A minibinder against a strand surface of Kingella kingae phosphoserine phosphatase

The surface covered by this minibinder lay on the β-strands of phosphoserine phosphatase from Kingella kingae. It offered backbone groups for strand pairing, flanked by a mixture of charged, polar and aliphatic side chains.

Target sequence: MEHNILIHVTPQYRAADSDIIQSRFAFSYKIKIENRSDEIITLRTRTWKITDACGNIENVHGVGVVGEQPTLYSGDCFEYQSGTQLDTPWGSMEGQYEFETSWGGRIEVVIPRFELKSDILPQ

Starting binder, 88 residues: MVEVLAMRRDGERIVFYLELDGEVYKIPARRLPNGDRKFDIKNIKTGEYVEDLETFDKLAAEMEELLDEIEAGELKVSDYAMNVSDLE

Predicted starting complex, target first:
């Protein structure tokens, strides 16, 4: 498995950005990418699989994160925050980053599934 | 090898009909203002999302290439606009 590149995700429901009457449930997520490898890596693309509570899936593919393609030397961290909107009060996200090494190789790093849960979830 | 069977516009989306290994997939896709692409991939006969990663990656890669070609003016959706009802 590749290779001491760690992904930490902290999701949060955003009630102030939601509109429950319109079934718009806003979430943010903070991501920390930690390069514990001996490689110099540059983030090139990301892919997300976003699943709502009804099982509907939408994929997102894009260049970089938040308009950046950060380069991380050994031991570097990069943090960013982004968000998504669901039509349901809960769902999940999972995905992968593609990094390029300084010698031109490509490394895919899994972003483990994390849950998006609003404050209005039934208990 | 992925084969392009048809394309059509649907609002902001382009819907691709691609064939791989004897199965046909429907892929509505669009580019967002920030450059990101949103899409899904379903087998048209079963209506199920593709779970096999290798199949997903091949179809997504072909869809991305087609979108790039359309945006560059190297490919026209109208050249593939055909009887998509026969595919569904």
């Amino acid at each position: 498995m590749e290779h001491n590149i760690l992904i930490h995700v902290t999701p949060q429901y955003r009630a102030a950005d939601s509109d429950i009457i319109q079934s718009r449930f806003a979430f943010s997520y903070k991501i920390k990418i930690e390069n514990r490898s001996d490689e110099i890596i540059t983030l090139r693309t990301r892919t997300w699989k976003i699943t709502d509570a009804c099982g509907n899936i939408e994929n997102v593919h894009g260049v970089g994160v938040v308009g950046e393609q950060p380069t991380l030397y050994s031991g570097d961290c990069f943090e960013y925050q982004s968000g998504t909107q669901l039509d349901t009060p809960w769902g999940s996200m999972e995905g992968q980053y593609e990094f390029e090494t300084s010698w031109g190789g490509r490394i895919e790093v899994v972003i483990p599934r994390f849950e998006l849960k609003s404050d209005i979830l039934p208990q | 090898m992925v084969e392009v069977l048809a394309m059509r516009r649907d609002g902001e989306r382009i819907v691709f009909y691609l064939e791989l290994d004897g199965e046909v997939y429907k892929i509505p896709a669009r580019r967002l203002p920030n450059g990101d692409r949103k899409f899904d991939i379903k087998n048209i006969k079963t209506g199920e999302y593709v779970e096999d990663l290798e199949t997903f990656d091949k179809l997504a890669a072909e869809m991305e290439e087609l979108l790039d070609e359309i945006e560059a003016g190297e490919l026209k959706v109208s050249d593939y606009a055909m009887n998509v009802s026969d595919l569904e």

The binder's fourth strand paired with the target, with R37 and F39 making backbone hydrogen bonds to target H61 and N59. On the same binder strand, D36 and K38 formed salt bridges with target R46 and E58, and both rested against target V60. The binder's loop residue Y49 lay over target N56 and I57, while F56 and E64 in its first helix met target N59 and H61. All structures and changes in binding described here came from prediction, not experiment. Each design was compared with its parent, the best design up to that point.

With L53K, the design was expected to be a stronger binder. The leucine, in the first helix, had made no lasting contact with the target, whereas lysine reached target E108 and formed a salt bridge. This added charge pair probably accounted for the gain, and the design became the parent.

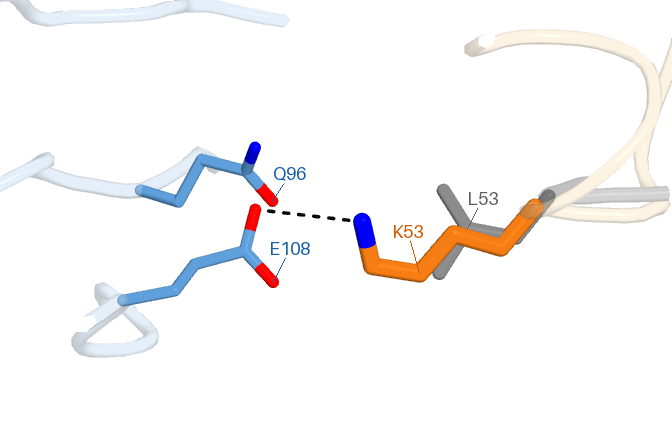
L53K beside target Q96 and E108, with the old side chain in gray, the new one in orange and target residues in blue. Throughout, dashed lines are the polar contacts of just the one model drawn; only those that persist from model to model count as bonds in the text.

K38H+E64H left predicted binding about the same, and the parent was kept. Histidine 38 exchanged the salt bridge to target E58 for a hydrogen bond but still lay against E58 and V60. Histidine 64 settled against target H61, which the glutamate had only grazed. Either both substitutions were tolerated or their effects offset each other.

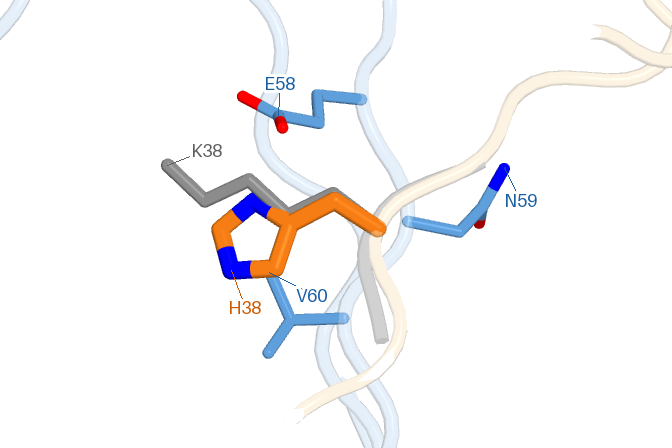
K38H with target E58, N59 and V60.

Y49V was expected to give a weaker binder. Valine still touched target I57, but the tyrosine's hydrogen bond to the I57 backbone was gone. A short aliphatic side chain has no donor to offer, which suggested that nonpolar contact alone was not enough at this loop position.

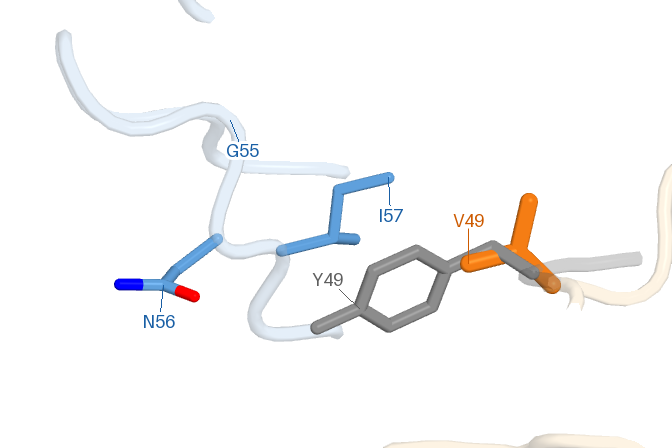
Y49V with target G55, N56 and I57.

The design carrying R37V+F39Y was expected to be a stronger binder and became the new parent. Position 37 kept its backbone pairing with target H61, and tyrosine 39 reproduced the phenylalanine's hydrogen bonds and packing with target N59. The contacts therefore did not explain the gain. Valine's preference for strands may have helped, but this comparison alone could not separate the two substitutions.

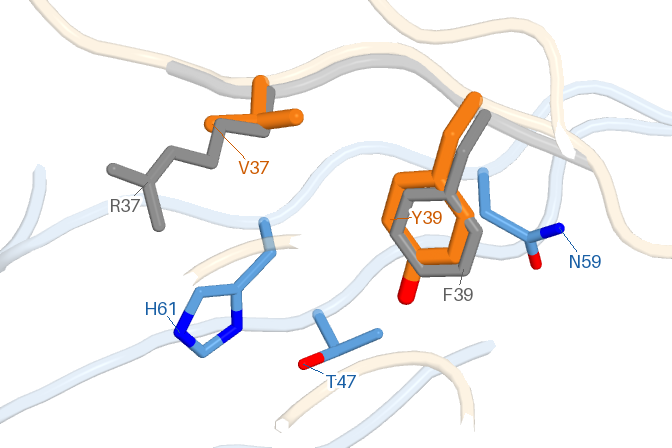
R37V+F39Y with target T47, N59 and H61.

A much weaker binder was predicted for Y39M+E64H. Methionine kept the backbone pairing with target N59 and touched both N59 and H61, but a further hydrogen bond to N59 disappeared. Histidine 64 added a hydrogen bond to target H61, and binder F56 gained contact with target T47, without making up the difference. Loss of the ring at 39 was a plausible cause, although E64H could have contributed.

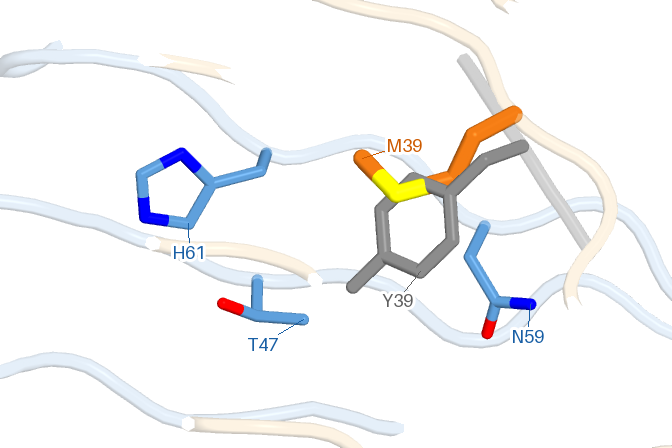
Y39M with target T47, N59 and H61.

K38L+Y39S was expected to bind more weakly than the parent. Leucine preserved the packing against target E58 and V60 but could not form the salt bridge. Serine retained only the backbone pairing with target N59. Each position thus gave up an interaction, and the cost could not be assigned to either alone.

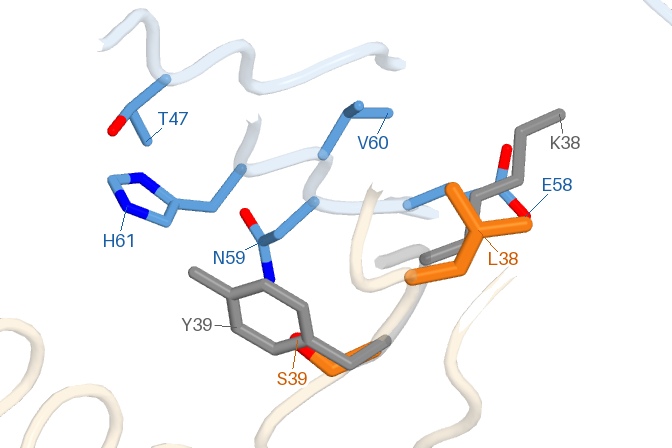
K38L+Y39S with target T47, E58, N59, V60 and H61.

For R30L+D36P, the prediction was a far weaker binder. R30, on the binder's third strand, had only brushed target E58, and leucine made no persistent contact. Proline 36 lost the salt bridge to target R46 and the packing against V60, leaving glancing contacts with these and with H61 and G62. Proline lacks both a charge and an amide hydrogen and fits strands poorly, so it seemed the likelier cause, though it was not tested alone.

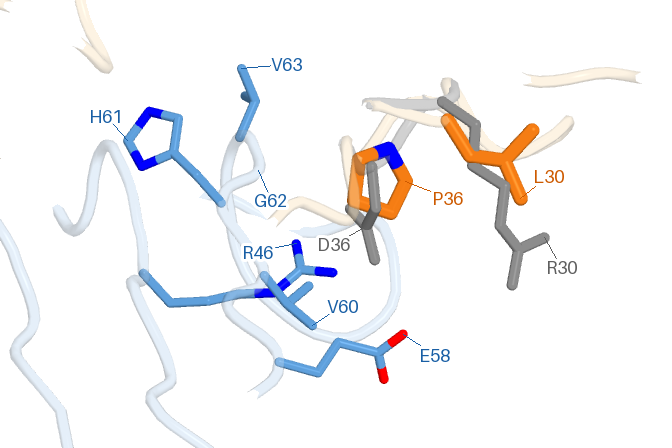
R30L+D36P with target R46, E58, V60, H61, G62 and V63.

V37N+Y49A was expected to be a weaker binder. Asparagine maintained the backbone bond to target H61, but alanine lost the hydrogen bond to target I57 and scarcely reached that residue. Binder D36 also slipped away from target V60. The result agreed with the earlier shortening of Y49, although asparagine's low strand propensity may have added to it.

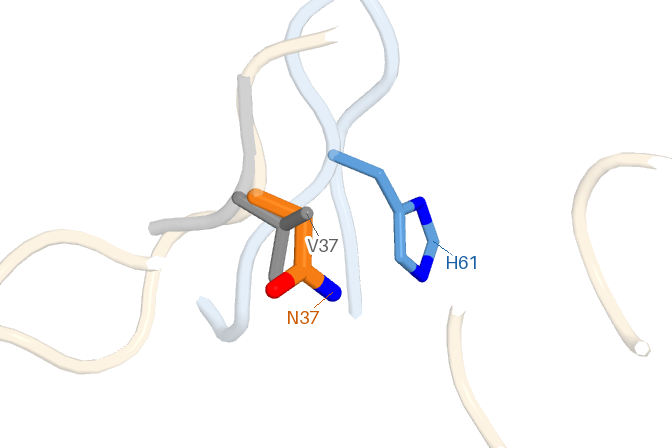
V37N with target H61.

Predicted binding weakened with K38N+E64H. Asparagine 38 made a hydrogen bond to target E58 in place of the salt bridge and no longer reached V60, while histidine 64 lay against target H61 as the glutamate had. K38H, tolerated alongside E64H in an earlier parent, had kept the V60 contact. This hinted that position 38 needed enough reach to cover V60 as well as a polar group for E58.

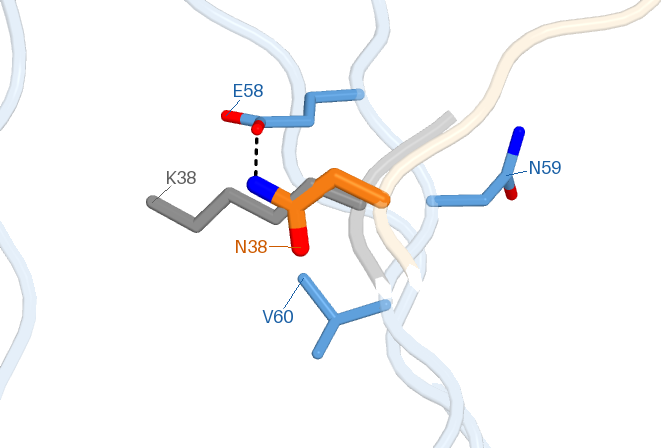
K38N with target E58, N59 and V60.

The reversion Y39F was expected to bind about as well as the parent, which retained its tyrosine. Both rings made the same contacts with target N59, so the hydroxyl appeared dispensable. By inference, the earlier gain from R37V+F39Y owed more to the valine.

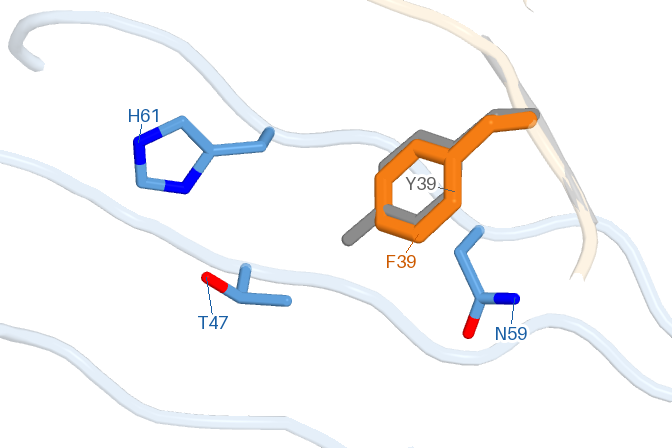
Y39F with target T47, N59 and H61.

Y39W yielded a design expected to be a weaker binder. Tryptophan kept the hydrogen bonds and packing with target N59 and spread onto V60 and H61, so no lost contact explained the result. The larger indole may have fitted less comfortably than a six-membered ring, despite touching more of the target.

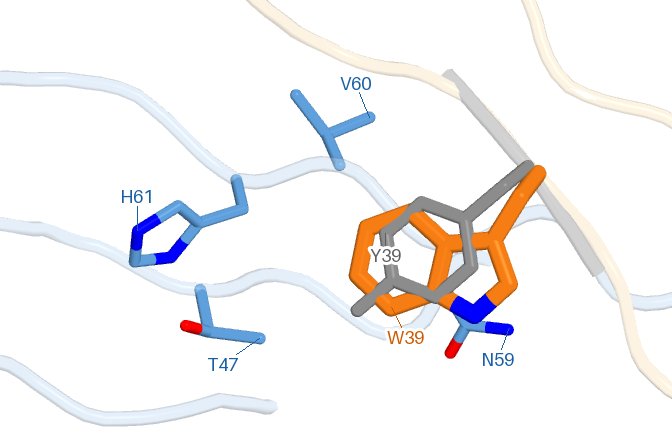
Y39W with target T47, N59, V60 and H61.

With V37D+Y39H, a much weaker binder was expected. Both positions kept their contacts, 37 with target H61 and 39 with target N59, but the binder as a whole shifted on the target. Aspartate is a poor strand former, and histidine is smaller and more polar than tyrosine. Either could have unsettled the seating of the fourth strand.

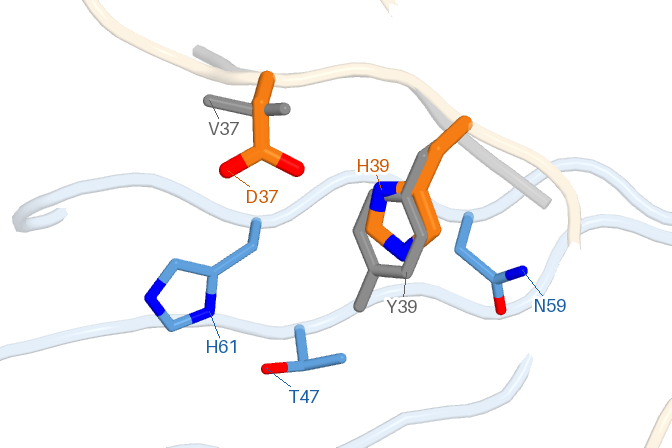
V37D+Y39H with target T47, N59 and H61.

Y39G sharply weakened predicted binding. Glycine preserved the backbone pairing with target N59 but lost the packing and the further hydrogen bond to that residue. As a single substitution, it indicated that pairing alone was insufficient here. The ring probably supplied a needed surface, and glycine's flexibility may also have loosened the strand.

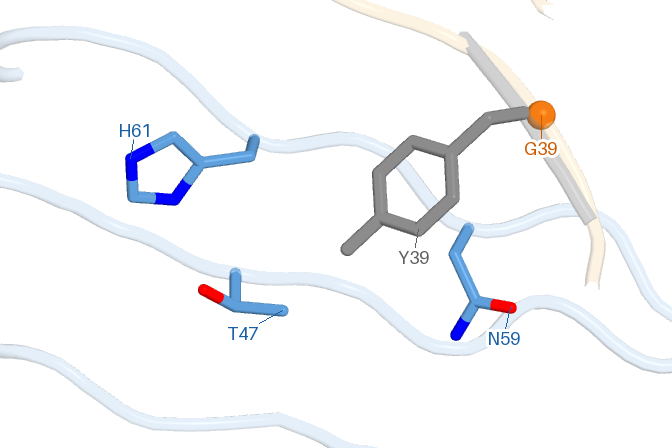
Y39G with target T47, N59 and H61.

D36S+K53G was expected to be neither a stronger nor a weaker binder, and it was not carried forward. Serine replaced the salt bridge to target R46 with a hydrogen bond and lost contact with V60, while glycine gave up the bridge to target E108. Meanwhile, binder E51 formed a new salt bridge with target K49 and leaned against target I57. These contacts may have compensated, which would reconcile the result with the benefit of L53K.

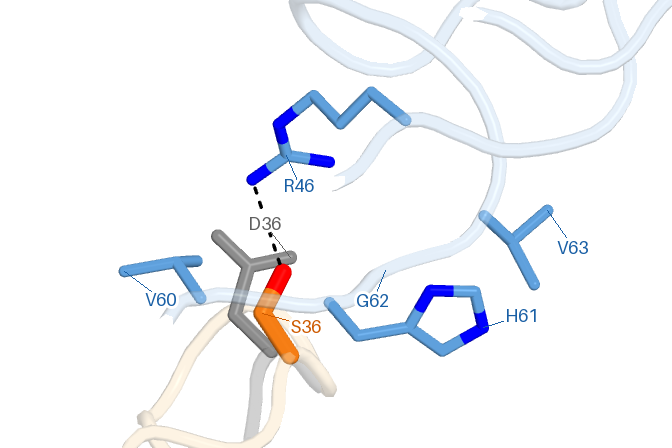
D36S with target R46, V60, H61, G62 and V63.

An essentially equivalent binder was predicted for V37I, so the parent stood. Isoleucine held the same backbone bond to target H61, and binder E64 lost its contact with that histidine at no evident cost. Valine and isoleucine are both β-branched, consistent with a role for position 37 in maintaining the strand's shape.

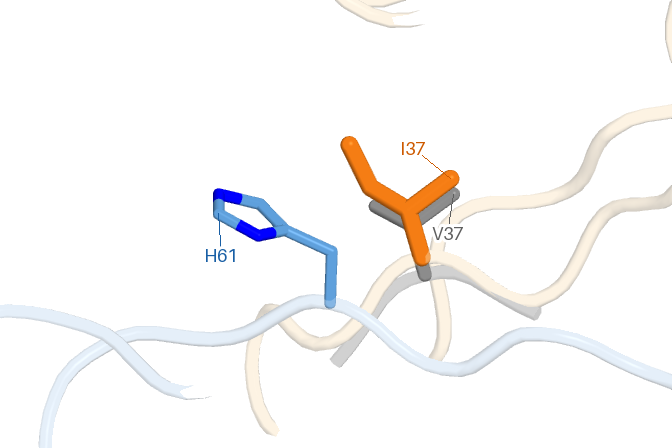
V37I with target H61.

Y49F+E51Q was expected to be a weaker binder. Phenylalanine lay against target N56 and I57 but could not hydrogen-bond to the I57 backbone. In the binder's loop, glutamine 51 gained a hydrogen bond to target K49, where the parent's glutamate had no stable partner. E51Q could not be excluded as a cause, but every replacement of binder Y49 had removed the same hydrogen bond and fared worse, pointing to the hydroxyl.

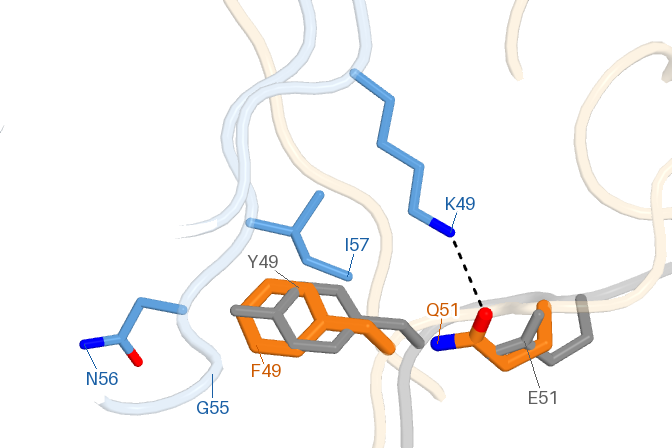
Y49F+E51Q with target K49, G55, N56 and I57.

The best design in the series carried R37V+F39Y+L53K. It was expected to be a much stronger binder than the starting design, and its interface was modelled with confidence.

Final sequence: MVEVLAMRRDGERIVFYLELDGEVYKIPARRLPNGDVKYDIKNIKTGEYVEDKETFDKLAAEMEELLDEIEAGELKVSDYAMNVSDLE

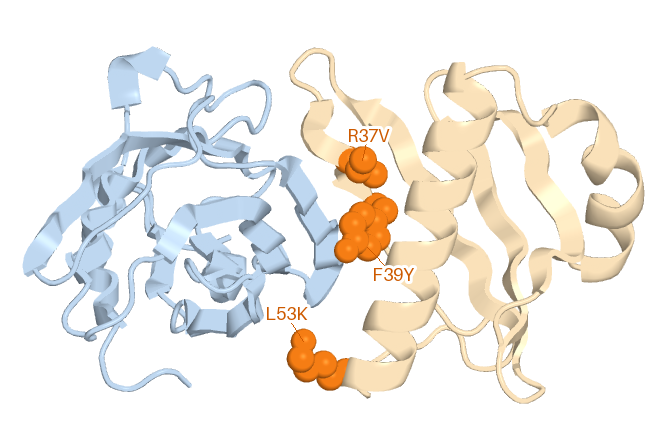
The final complex, with the target in pale blue, the binder in pale orange and the side chains of R37V+F39Y+L53K as orange spheres.

The predictions favored a binder strand paired with target N59 and H61, carrying valine or isoleucine at position 37 and tyrosine or phenylalanine at 39. Around this core they favored a polar side chain at 38 long enough to engage both target E58 and V60, such as lysine, and a partner for target R46 at 36, such as aspartate. Tyrosine was preferred at binder position 49, where it bonded to the backbone of target I57. Lysine at 53 added a useful salt bridge to target E108, though other contacts appeared able to replace it. The changes to avoid, several seen only in combination, were proline at 36, aspartate or asparagine at 37, leucine or asparagine at 38, loss of the hydroxyl at 49, and smaller, more flexible or bulkier replacements for the six-membered ring at 39.